Nanobody substitutions against Immunity protein 53

The target is Immunity protein 53 from Bacillota, and the sequence used here may be one domain of it. The site is a largely acidic surface where a strand, a helical stretch and nearby loops meet.

Target sequence: MSLVKWLAGWYKKNCNDNCEHCYGVKITTVDNPGWSIKIDLTGTGFEQKTFETVYLDRSDNNWIRCLVNDNIFKGFGGPENLEEILEIFKEWVTDLSKKEEFKSPCSKYEF

Starting nanobody: QVQLVESGGRLVQTGGSLRLSCAASGDTNRIYAVGWFRQAPGKEREFVAAIPWSLDSTYYADSVAGRFTISRDNAKNTVALQMNSLKPEDTAIYYCAAVSYGSSTGKYDYWGQGTQVTVSS

Here is the predicted structure of the unmutated complex.
Amino acid sequence: MSLVKWLAGWYKKNCNDNCEHCYGVKITTVDNPGWSIKIDLTGTGFEQKTFETVYLDRSDNNWIRCLVNDNIFKGFGGPENLEEILEIFKEWVTDLSKKEEFKSPCSKYEF
Amino acid sequence: QVQLVESGGRLVQTGGSLRLSCAASGDTNRIYAVGWFRQAPGKEREFVAAIPWSLDSTYYADSVAGRFTISRDNAKNTVALQMNSLKPEDTAIYYCAAVSYGSSTGKYDYWGQGTQVTVSS
Repeated sequence: MSLVKWLAGWYKKNCNDNCEHCYGVKITTVDNPGWSIKIDLTGTGFEQKTFETVYLDRSDNNWIRCLVNDNIFKGFGGPENLEEILEIFKEWVTDLSKKEEFKSPCSKYEF
Repeated sequence: QVQLVESGGRLVQTGGSLRLSCAASGDTNRIYAVGWFRQAPGKEREFVAAIPWSLDSTYYADSVAGRFTISRDNAKNTVALQMNSLKPEDTAIYYCAAVSYGSSTGKYDYWGQGTQVTVSS
């Protein structure tokens, strides 16, 4: 399934079923040059899911920064990185096993 | 801590092919991406190719696009770089590098020792 078709399906499910104020998905370009992707997580059930940042420079046209704050997934990248941003988001929302890997180790016994 | 060990560098003729391998060990569950970099004598280290650990995307420098292919085997914790149509300009020390989720540096955090590739004319 293409990333575009997948994203459309994710939006449809999350905005039709549980979102009262879904601001949706915004994909824009930025000056240096590159992409900005903002996906509103409000009402989707992903507000409490831990996201570890991705921050990496490879070259002038190939860099990525993804984070979640204020209930918004925010992905930025170079001109070559639009699909990488979308793949990071897809992997995060579909991979329940990584949620368990990010559980806090602070509890000695977890019971 | 992640350890990276490159192998496969050797002398080859112009037009030849070579496959490099990078073995990752240690805390590999948190790796976001692995990349290959190279450094020729007297030059700055440059990006060659990268592959995120669990994504479908691959990335190449313009100078190697169409000639080099990066791939991964997550079961073996290895990344390979298939290098075809080699040119003398590809002569360099090739480094494997990895970055983990949550890194704040913007750089690859772990580096191998490098493997020498020499392409004779």

The target's strand runs from Val54 to Arg58, with Glu52 and Thr53 just before it, and the helical stretch presents Glu83, Glu84, Glu87, Ile88 and Glu91. Numbering is sequential along each chain and follows no antibody scheme. All structures and binding outcomes here are computer predictions, with nothing measured. Each round alters the baseline, the best design up to that point, and is compared with it.

Round 1 puts histidine in place of the binder's Arg30 in CDR1 and glutamate in place of Tyr101 in CDR3. The variant comes out far behind in the prediction, with no reliable placement on the target. In the baseline, Arg30 forms a salt bridge with the target's Glu52, and Tyr101 rests on Glu52 and Val54. Trading positive charge for negative beside Glu52 is a plausible cause, though the substitutions cannot be judged separately.

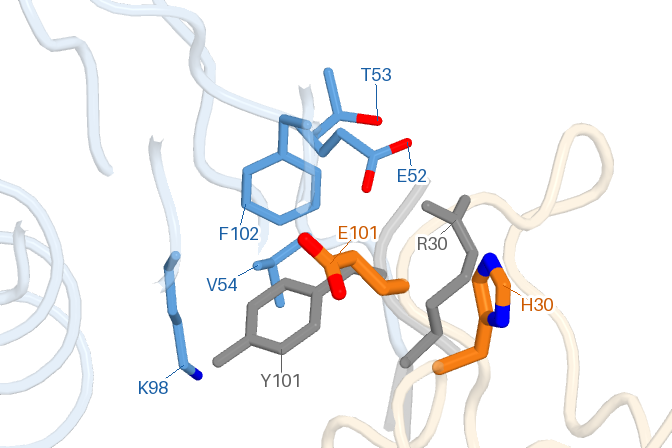
His30 and Glu101 laid onto the baseline pose near the target's Glu52 and Val54, with old side chains gray, new ones orange and target residues blue. Here and below, any dashes link polar atoms that lie close in one sampled model; only those that persist from model to model count as bonds in the text.

Round 2 brings arginine in place of Ser54 in CDR2 and glutamate in place of Ser104 in CDR3. The predicted effect is positive, and both enter the baseline. Ser54 only grazed the target's Glu91, whereas Arg54 lies against it and forms salt bridges with Glu91 and Asp95. Position 104 merely brushes the target's Tyr55 before and after. The contacts suggest that the long, positive arginine is responsible, but it is not tested alone.

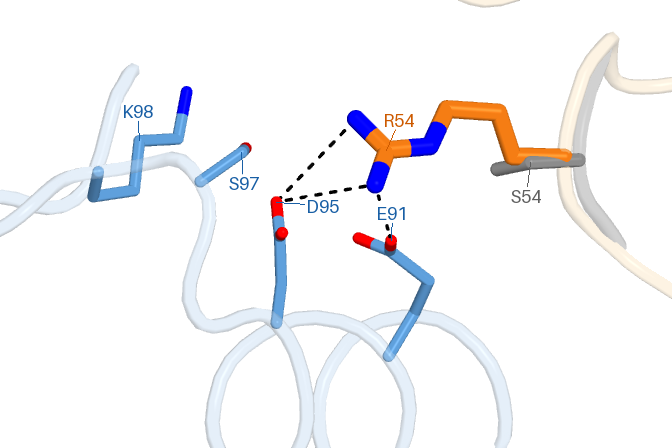
Arginine in place of Ser54, with the target's Glu91 and Asp95.

Round 3 tries proline in place of Val99 in CDR3, and the predicted effect is strongly negative. Val99 makes a hydrophobic contact with the target's Leu56, while the variant finds no convincing binding position. Proline restricts the backbone and removes its amide hydrogen, which may disturb the shape of CDR3.

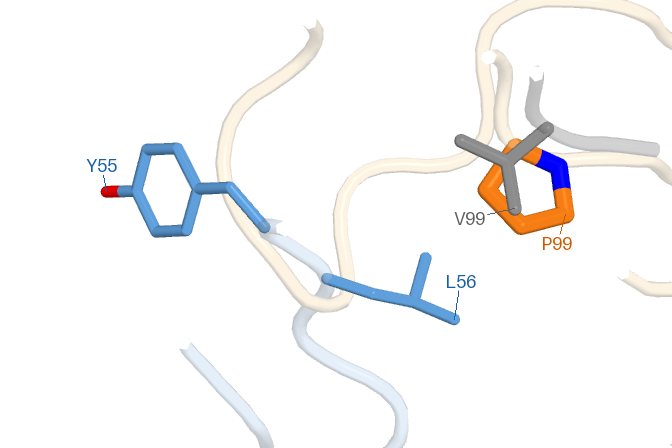
Proline in place of Val99, laid onto the baseline pose beside the target's Tyr55 and Leu56.

Round 4 combines isoleucine in place of Tyr32 in CDR1, threonine in place of Ser57 in CDR2 and proline in place of Val99. It comes out well behind in the prediction. Ile32 still touches the target's Val54 and Ile88 but cannot make the tyrosine's hydrogen bond to Glu84. Thr57 bonds to the target's Glu83 where serine bonded to Glu87, and the binder's Arg54 loses its salt bridge to Asp95, suggesting that CDR2 shifts along the helix. Pro99 keeps the contact with the target's Leu56, so its cost in round 3 may lie elsewhere.

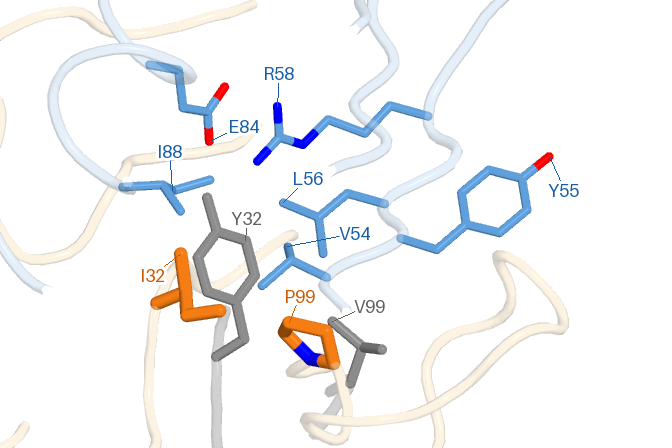
Ile32 and Pro99 with the target's Val54, Leu56, Glu84 and Ile88.

Round 5 has tyrosine in place of Arg30. The predicted effect is large and negative, and the model cannot place the binder with confidence. A neutral ring replaces the flexible, charged side chain that paired with the target's Glu52, so either the lost charge or the new shape could be at fault.

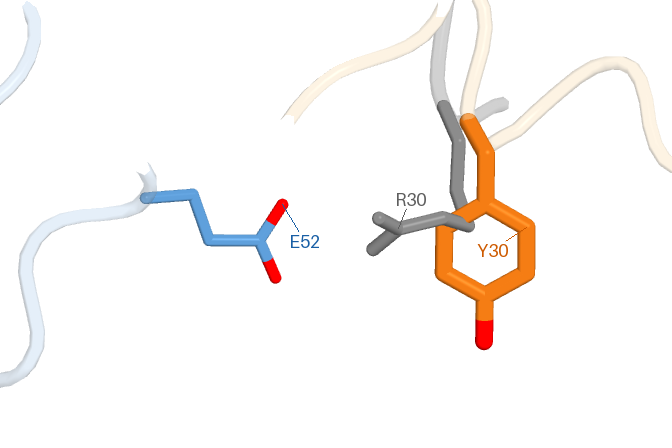
Tyrosine in place of Arg30, with the target's Glu52.

In round 6, phenylalanine in place of Ala33 in CDR1 accompanies isoleucine in place of Val99. The pair falls far behind in the prediction and yields no dependable complex. Ala33 sits just within reach of the target's Leu56 and Arg58, and Val99 already meets Leu56. Enlarging both may crowd that part of the strand.

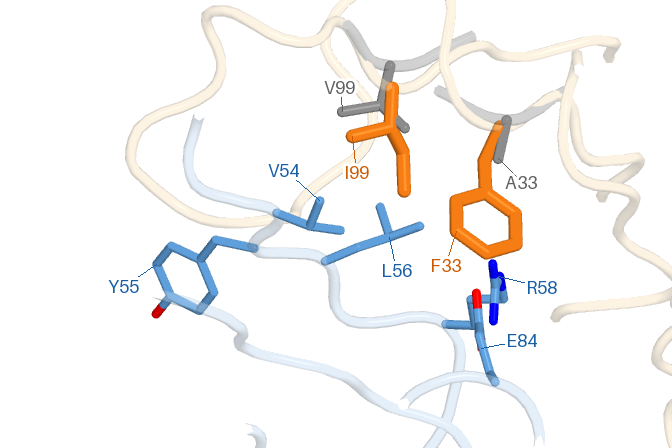
Phe33 and Ile99 laid onto the baseline pose near the target's Leu56 and Arg58.

Round 7 puts alanine in place of Tyr32, with a strongly negative predicted effect. The binding arrangement becomes uncertain. The tyrosine links the target's strand and helix, covering Val54 and Ile88 while hydrogen bonding to Glu84, and a methyl group is presumably too small to do either job.

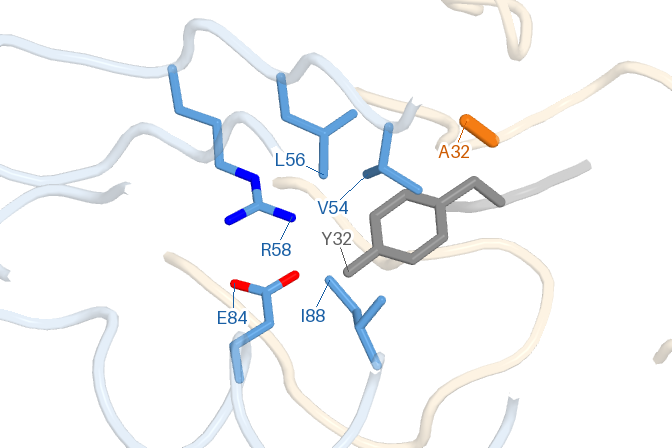
Alanine in place of Tyr32, with the target's Val54, Glu84 and Ile88.

Round 8 makes two substitutions in CDR3, leucine in place of Tyr101 and phenylalanine in place of Tyr108. This variant comes out far behind in the prediction, without a trustworthy pose. Leucine lacks the flat ring that lay on the target's Glu52 and Val54. Phenylalanine keeps the ring that met the target's Leu56 and Arg58, but lacks the hydroxyl for a hydrogen bond to Arg58. Either loss could matter.

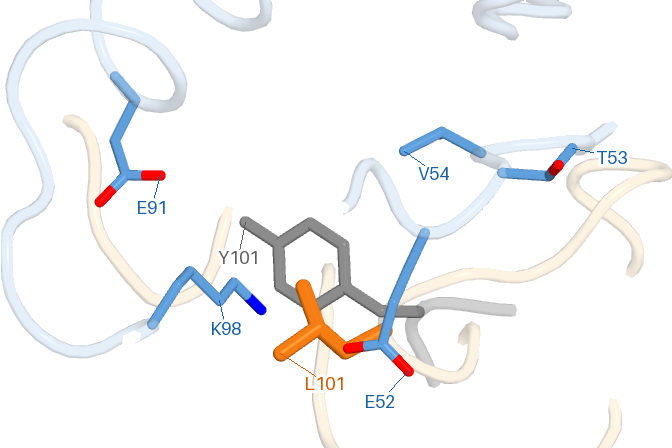
Leucine in place of Tyr101, laid onto the baseline pose near the target's Glu52 and Val54.

Round 9 tries aspartate in place of Ala33. It comes out ahead in the prediction and joins the baseline. Where alanine hardly reached the target, Asp33 sits against Leu56 and forms a salt bridge with Arg58. It also comes near the like charge of the target's Glu84, but the pairing with Arg58 appears to outweigh that. Even an acidic site can favor an acid aimed at a local positive charge.

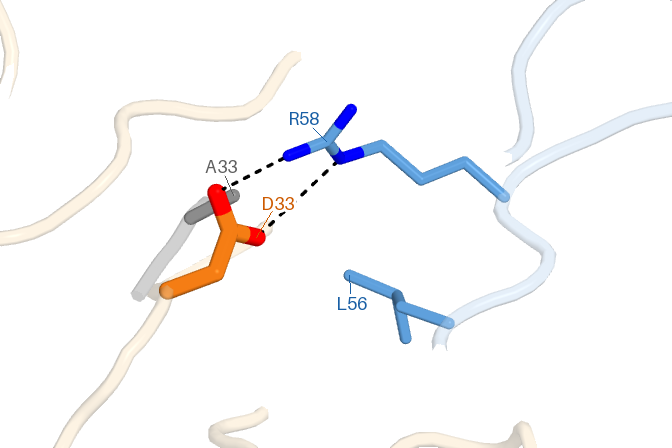
Aspartate in place of Ala33, with the target's Leu56 and Arg58.

Round 10 uses asparagine in place of Asp33 and tryptophan in place of Tyr101. The predicted effect is negative by a wide margin. Asn33 still touches the target's Leu56 but, being neutral, gives up the salt bridge to Arg58. Trp101 leaves the target's Glu52 and spreads over Val54, Ile88 and Glu91, while the binder's Arg54 stops packing against Glu91. The lost charge pair and the intruding ring may both contribute.

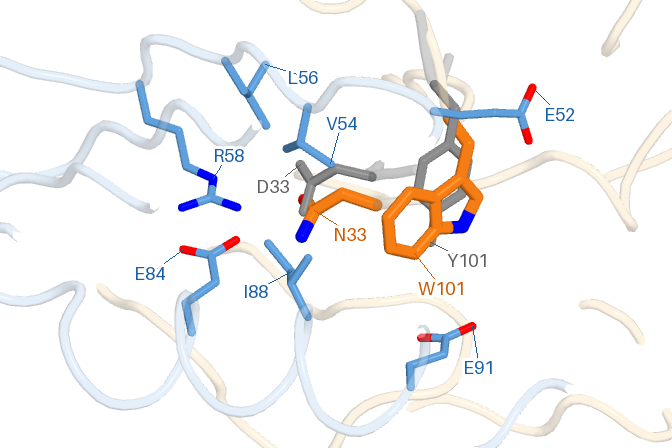
Trp101 and Asn33 with the target's Val54, Leu56, Arg58, Ile88 and Glu91.

Round 11 places arginine in place of Gly106 in CDR3. The predicted effect is about neutral, and the baseline stays. Arg106 keeps the glycine's main-chain hydrogen bond with the target's Asp57, adds a salt bridge to it and lies along Tyr55. The binder's Tyr32 meanwhile loses touch with the target's Leu56. The contacts do not clearly explain why the additions bring no gain.

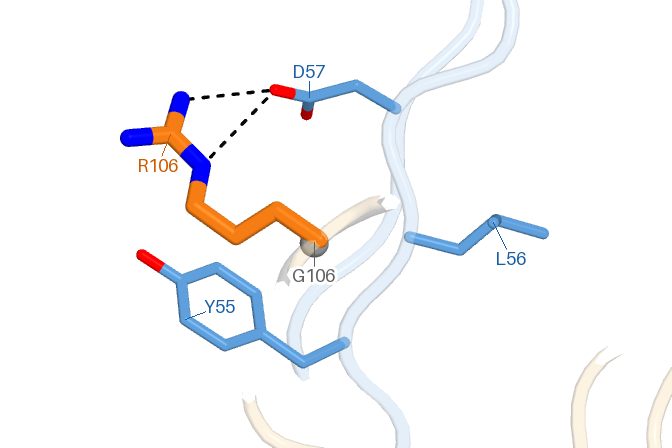
Arginine in place of Gly106, with the target's Tyr55 and Asp57.

With lysine in place of Gly106, round 12 comes out roughly level in the prediction and is not carried forward. Lys106 rests on the target's Tyr55 and preserves the main-chain bond to Asp57, without a salt bridge. That bond, shared by glycine, arginine and lysine, may matter more than the side chain.

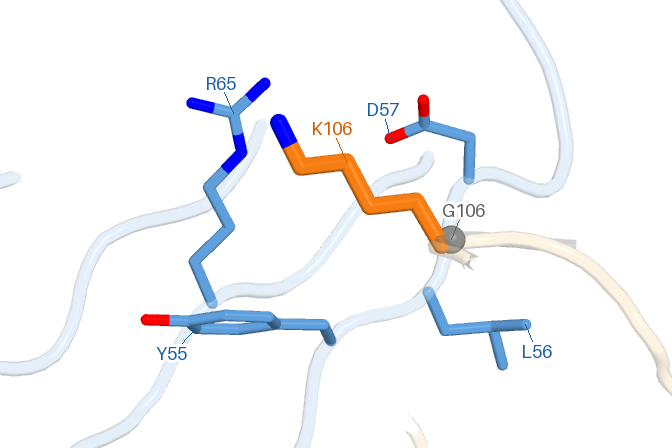
Lysine in place of Gly106, with the target's Tyr55 and Asp57.

Round 13 puts alanine in place of Asp33 and, in CDR2, lysine in place of Pro52 and serine in place of Asp56. The design ends up far behind in the prediction. Lys52 meets the target's Glu84 and pairs with Glu87, much more than the proline's slight touch. However, Ser56 loses the backbone hydrogen bond to Glu87, and the target's Arg58 loses both its salt bridge with Asp33 and its packing against the binder's Phe47 and Ala50. Undoing round 9 probably accounts for part of the drop.

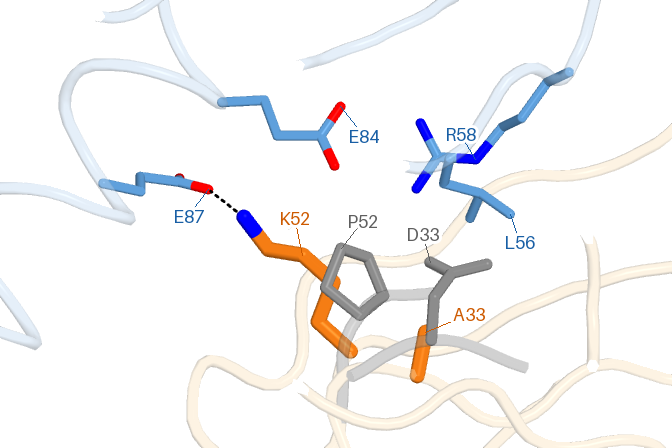
Lys52 and Ala33 with the target's Leu56, Arg58, Glu84 and Glu87.

Round 14 has asparagine in place of Tyr59 in CDR2, alanine in place of Gly102 in CDR3 and phenylalanine in place of Tyr108. The predicted effect is sharply negative, and the binder's position is left unresolved. In the baseline, Tyr59 lies on the target's Asn62 and Glu84, Gly102 bonds backbone to backbone with Thr53, and Tyr108 hydrogen bonds to Arg58. The smaller side chain, less flexible backbone and missing hydroxyl could each weaken one of these.

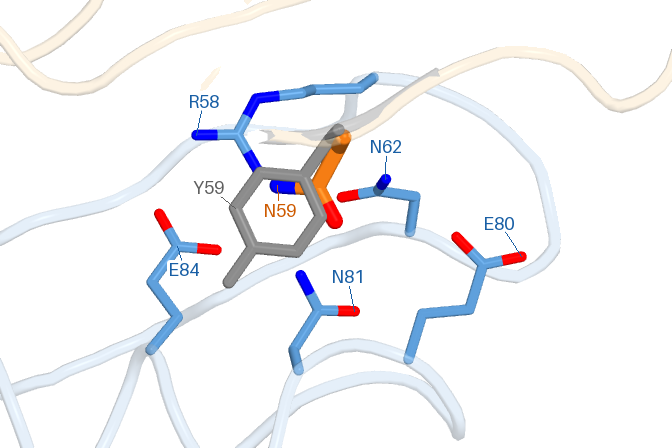
Asparagine in place of Tyr59, laid onto the baseline pose near the target's Asn62 and Glu84.

Round 15 tries lysine in place of Arg30. The prediction is essentially unchanged, and arginine stays. Lys30 makes no lasting contact with the target, so the salt bridge to Glu52 seems dispensable. Set beside the histidine and tyrosine variants, this suggests that a flexible, positive side chain suits the position even without direct pairing.

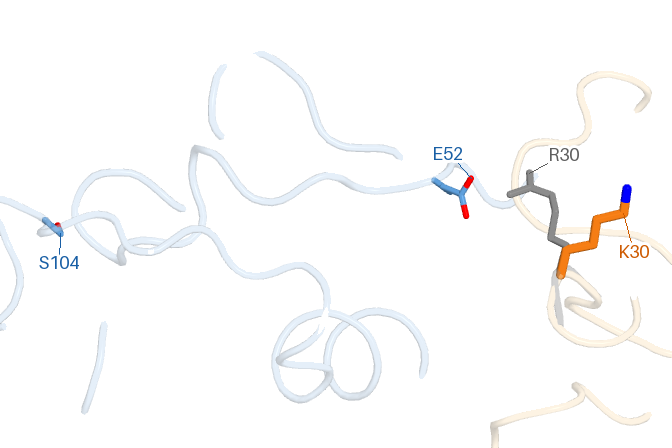
Lysine in place of Arg30, with the target's Glu52.

Round 16 brings glycine in place of Asn29 in CDR1, aspartate in place of Tyr32 and leucine in place of Asp56. It comes out a long way behind in the prediction, with no credible docking. Asn29 had no stable contact, and the binder's Asp56 bonded through its backbone to the target's Glu87. Given round 7, Asp32 is the likeliest cause, since it puts a charge where the ring met the target's Val54, Leu56, Ile64 and Ile88, close to acidic Glu84.

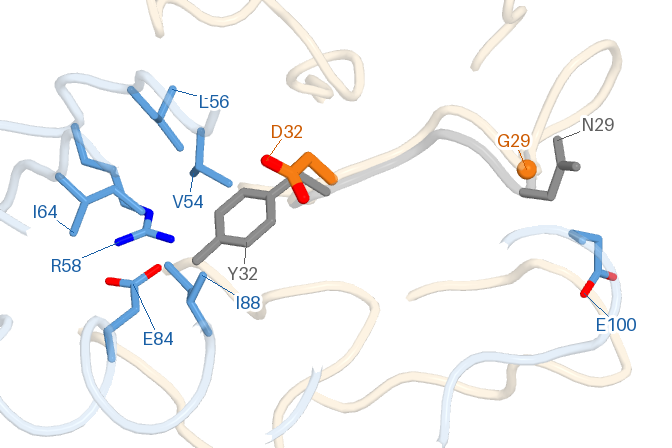
Asp32 and Gly29 laid onto the baseline pose, with the target's Val54, Leu56, Ile64, Glu84 and Ile88.

Round 17 combines proline in place of Leu55 in CDR2, serine in place of Tyr59 and threonine in place of Val99. The predicted effect is heavily negative, and no firm pose emerges. The binder's Leu55 had covered the target's Glu87, Ile88 and Glu91, Tyr59 had met Asn62 and Glu84, and Val99 had met Leu56. All three substitutions reduce nonpolar surface, which may explain their joint cost.

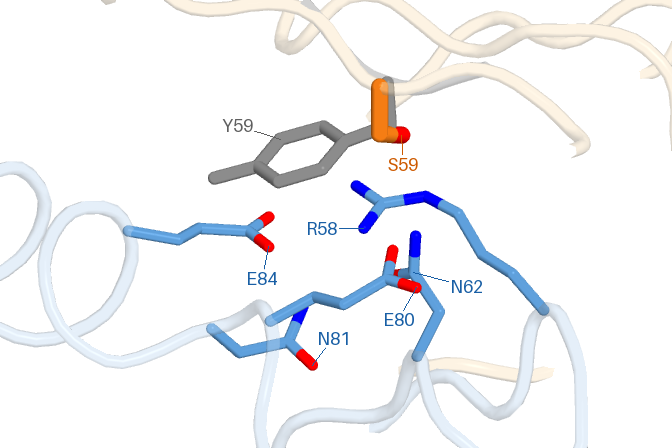
Serine in place of Tyr59, laid onto the baseline pose near the target's Asn62 and Glu84.

Round 18 puts glutamate in place of Asp56, phenylalanine in place of Tyr59 and arginine in place of Gly106. The combination comes out ahead in the prediction and becomes the baseline. Glu56 keeps the backbone bond to the target's Glu87 without the aspartate's close approach of like charges. Phe59 retains the target's Asn62 and Glu84 and also packs against Arg58, while Arg106 repeats its contacts with Tyr55 and Asp57. Two more acid pairs ease apart, the binder's Asp33 from the target's Glu84 and the binder's Asp62 from Glu80. Since Arg106 alone was neutral, the gain probably involves Glu56, Phe59 or the combination.

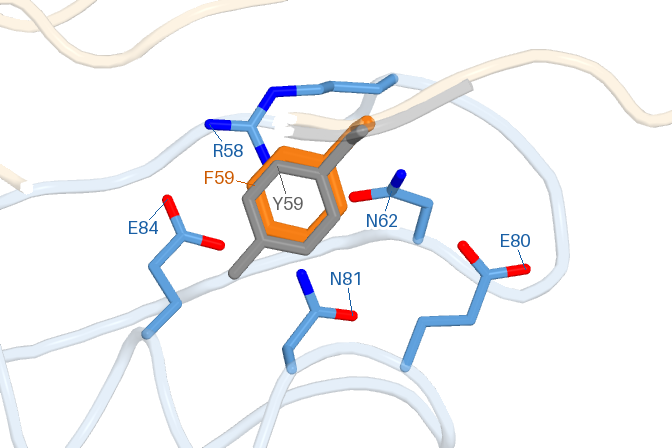
Phenylalanine in place of Tyr59, with the target's Arg58, Asn62 and Glu84.

The design from round 18 is the best overall. It carries Asp33, Arg54, Glu56, Phe59, Glu104 and Arg106, and comes out far ahead of the start in the prediction, with a confidently modelled interface.

Final nanobody: QVQLVESGGRLVQTGGSLRLSCAASGDTNRIYDVGWFRQAPGKEREFVAAIPWRLESTFYADSVAGRFTISRDNAKNTVALQMNSLKPEDTAIYYCAAVSYGSETRKYDYWGQGTQVTVSS

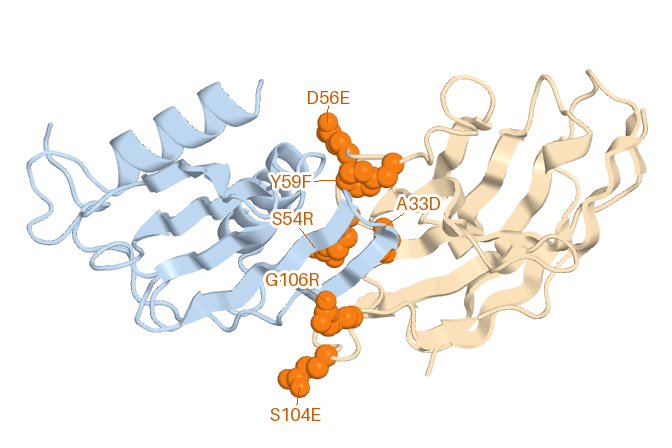
The final complex, with the target pale blue, the binder pale orange and the side chains that differ from the start as orange spheres.

The predictions favor a binder that spans the target's strand and helix and matches charges locally. The clearest evidence supports tyrosine at binder position 32, over the target's Val54 and Ile88 and bonded to Glu84, valine at 99 against Leu56, and aspartate at 33 paired with Arg58. A flexible, positive side chain is preferred at 30, near the target's Glu52.

Evidence from grouped substitutions favors arginine at binder position 54 facing the target's Glu91, leucine at 55 on the helix, an aromatic ring at 59 and tyrosines at 101 and 108. The best model also keeps hydrogen bonds from the binder's Glu56 and Ser57 to the target's Glu87, and main-chain bonds from positions 102 and 106 to Thr53 and Asp57, with some freedom in the side chain at 106.

The predictions argue against shrinking the binder's Tyr32, proline at 99, a ring at 30 and removing the charge at 33. Less certainly, they discourage added bulk around the target's Leu56 and acids pointed at its glutamates. A new salt bridge does not by itself ensure better predicted binding, and appears most useful when the surrounding packing and hydrogen bonds survive.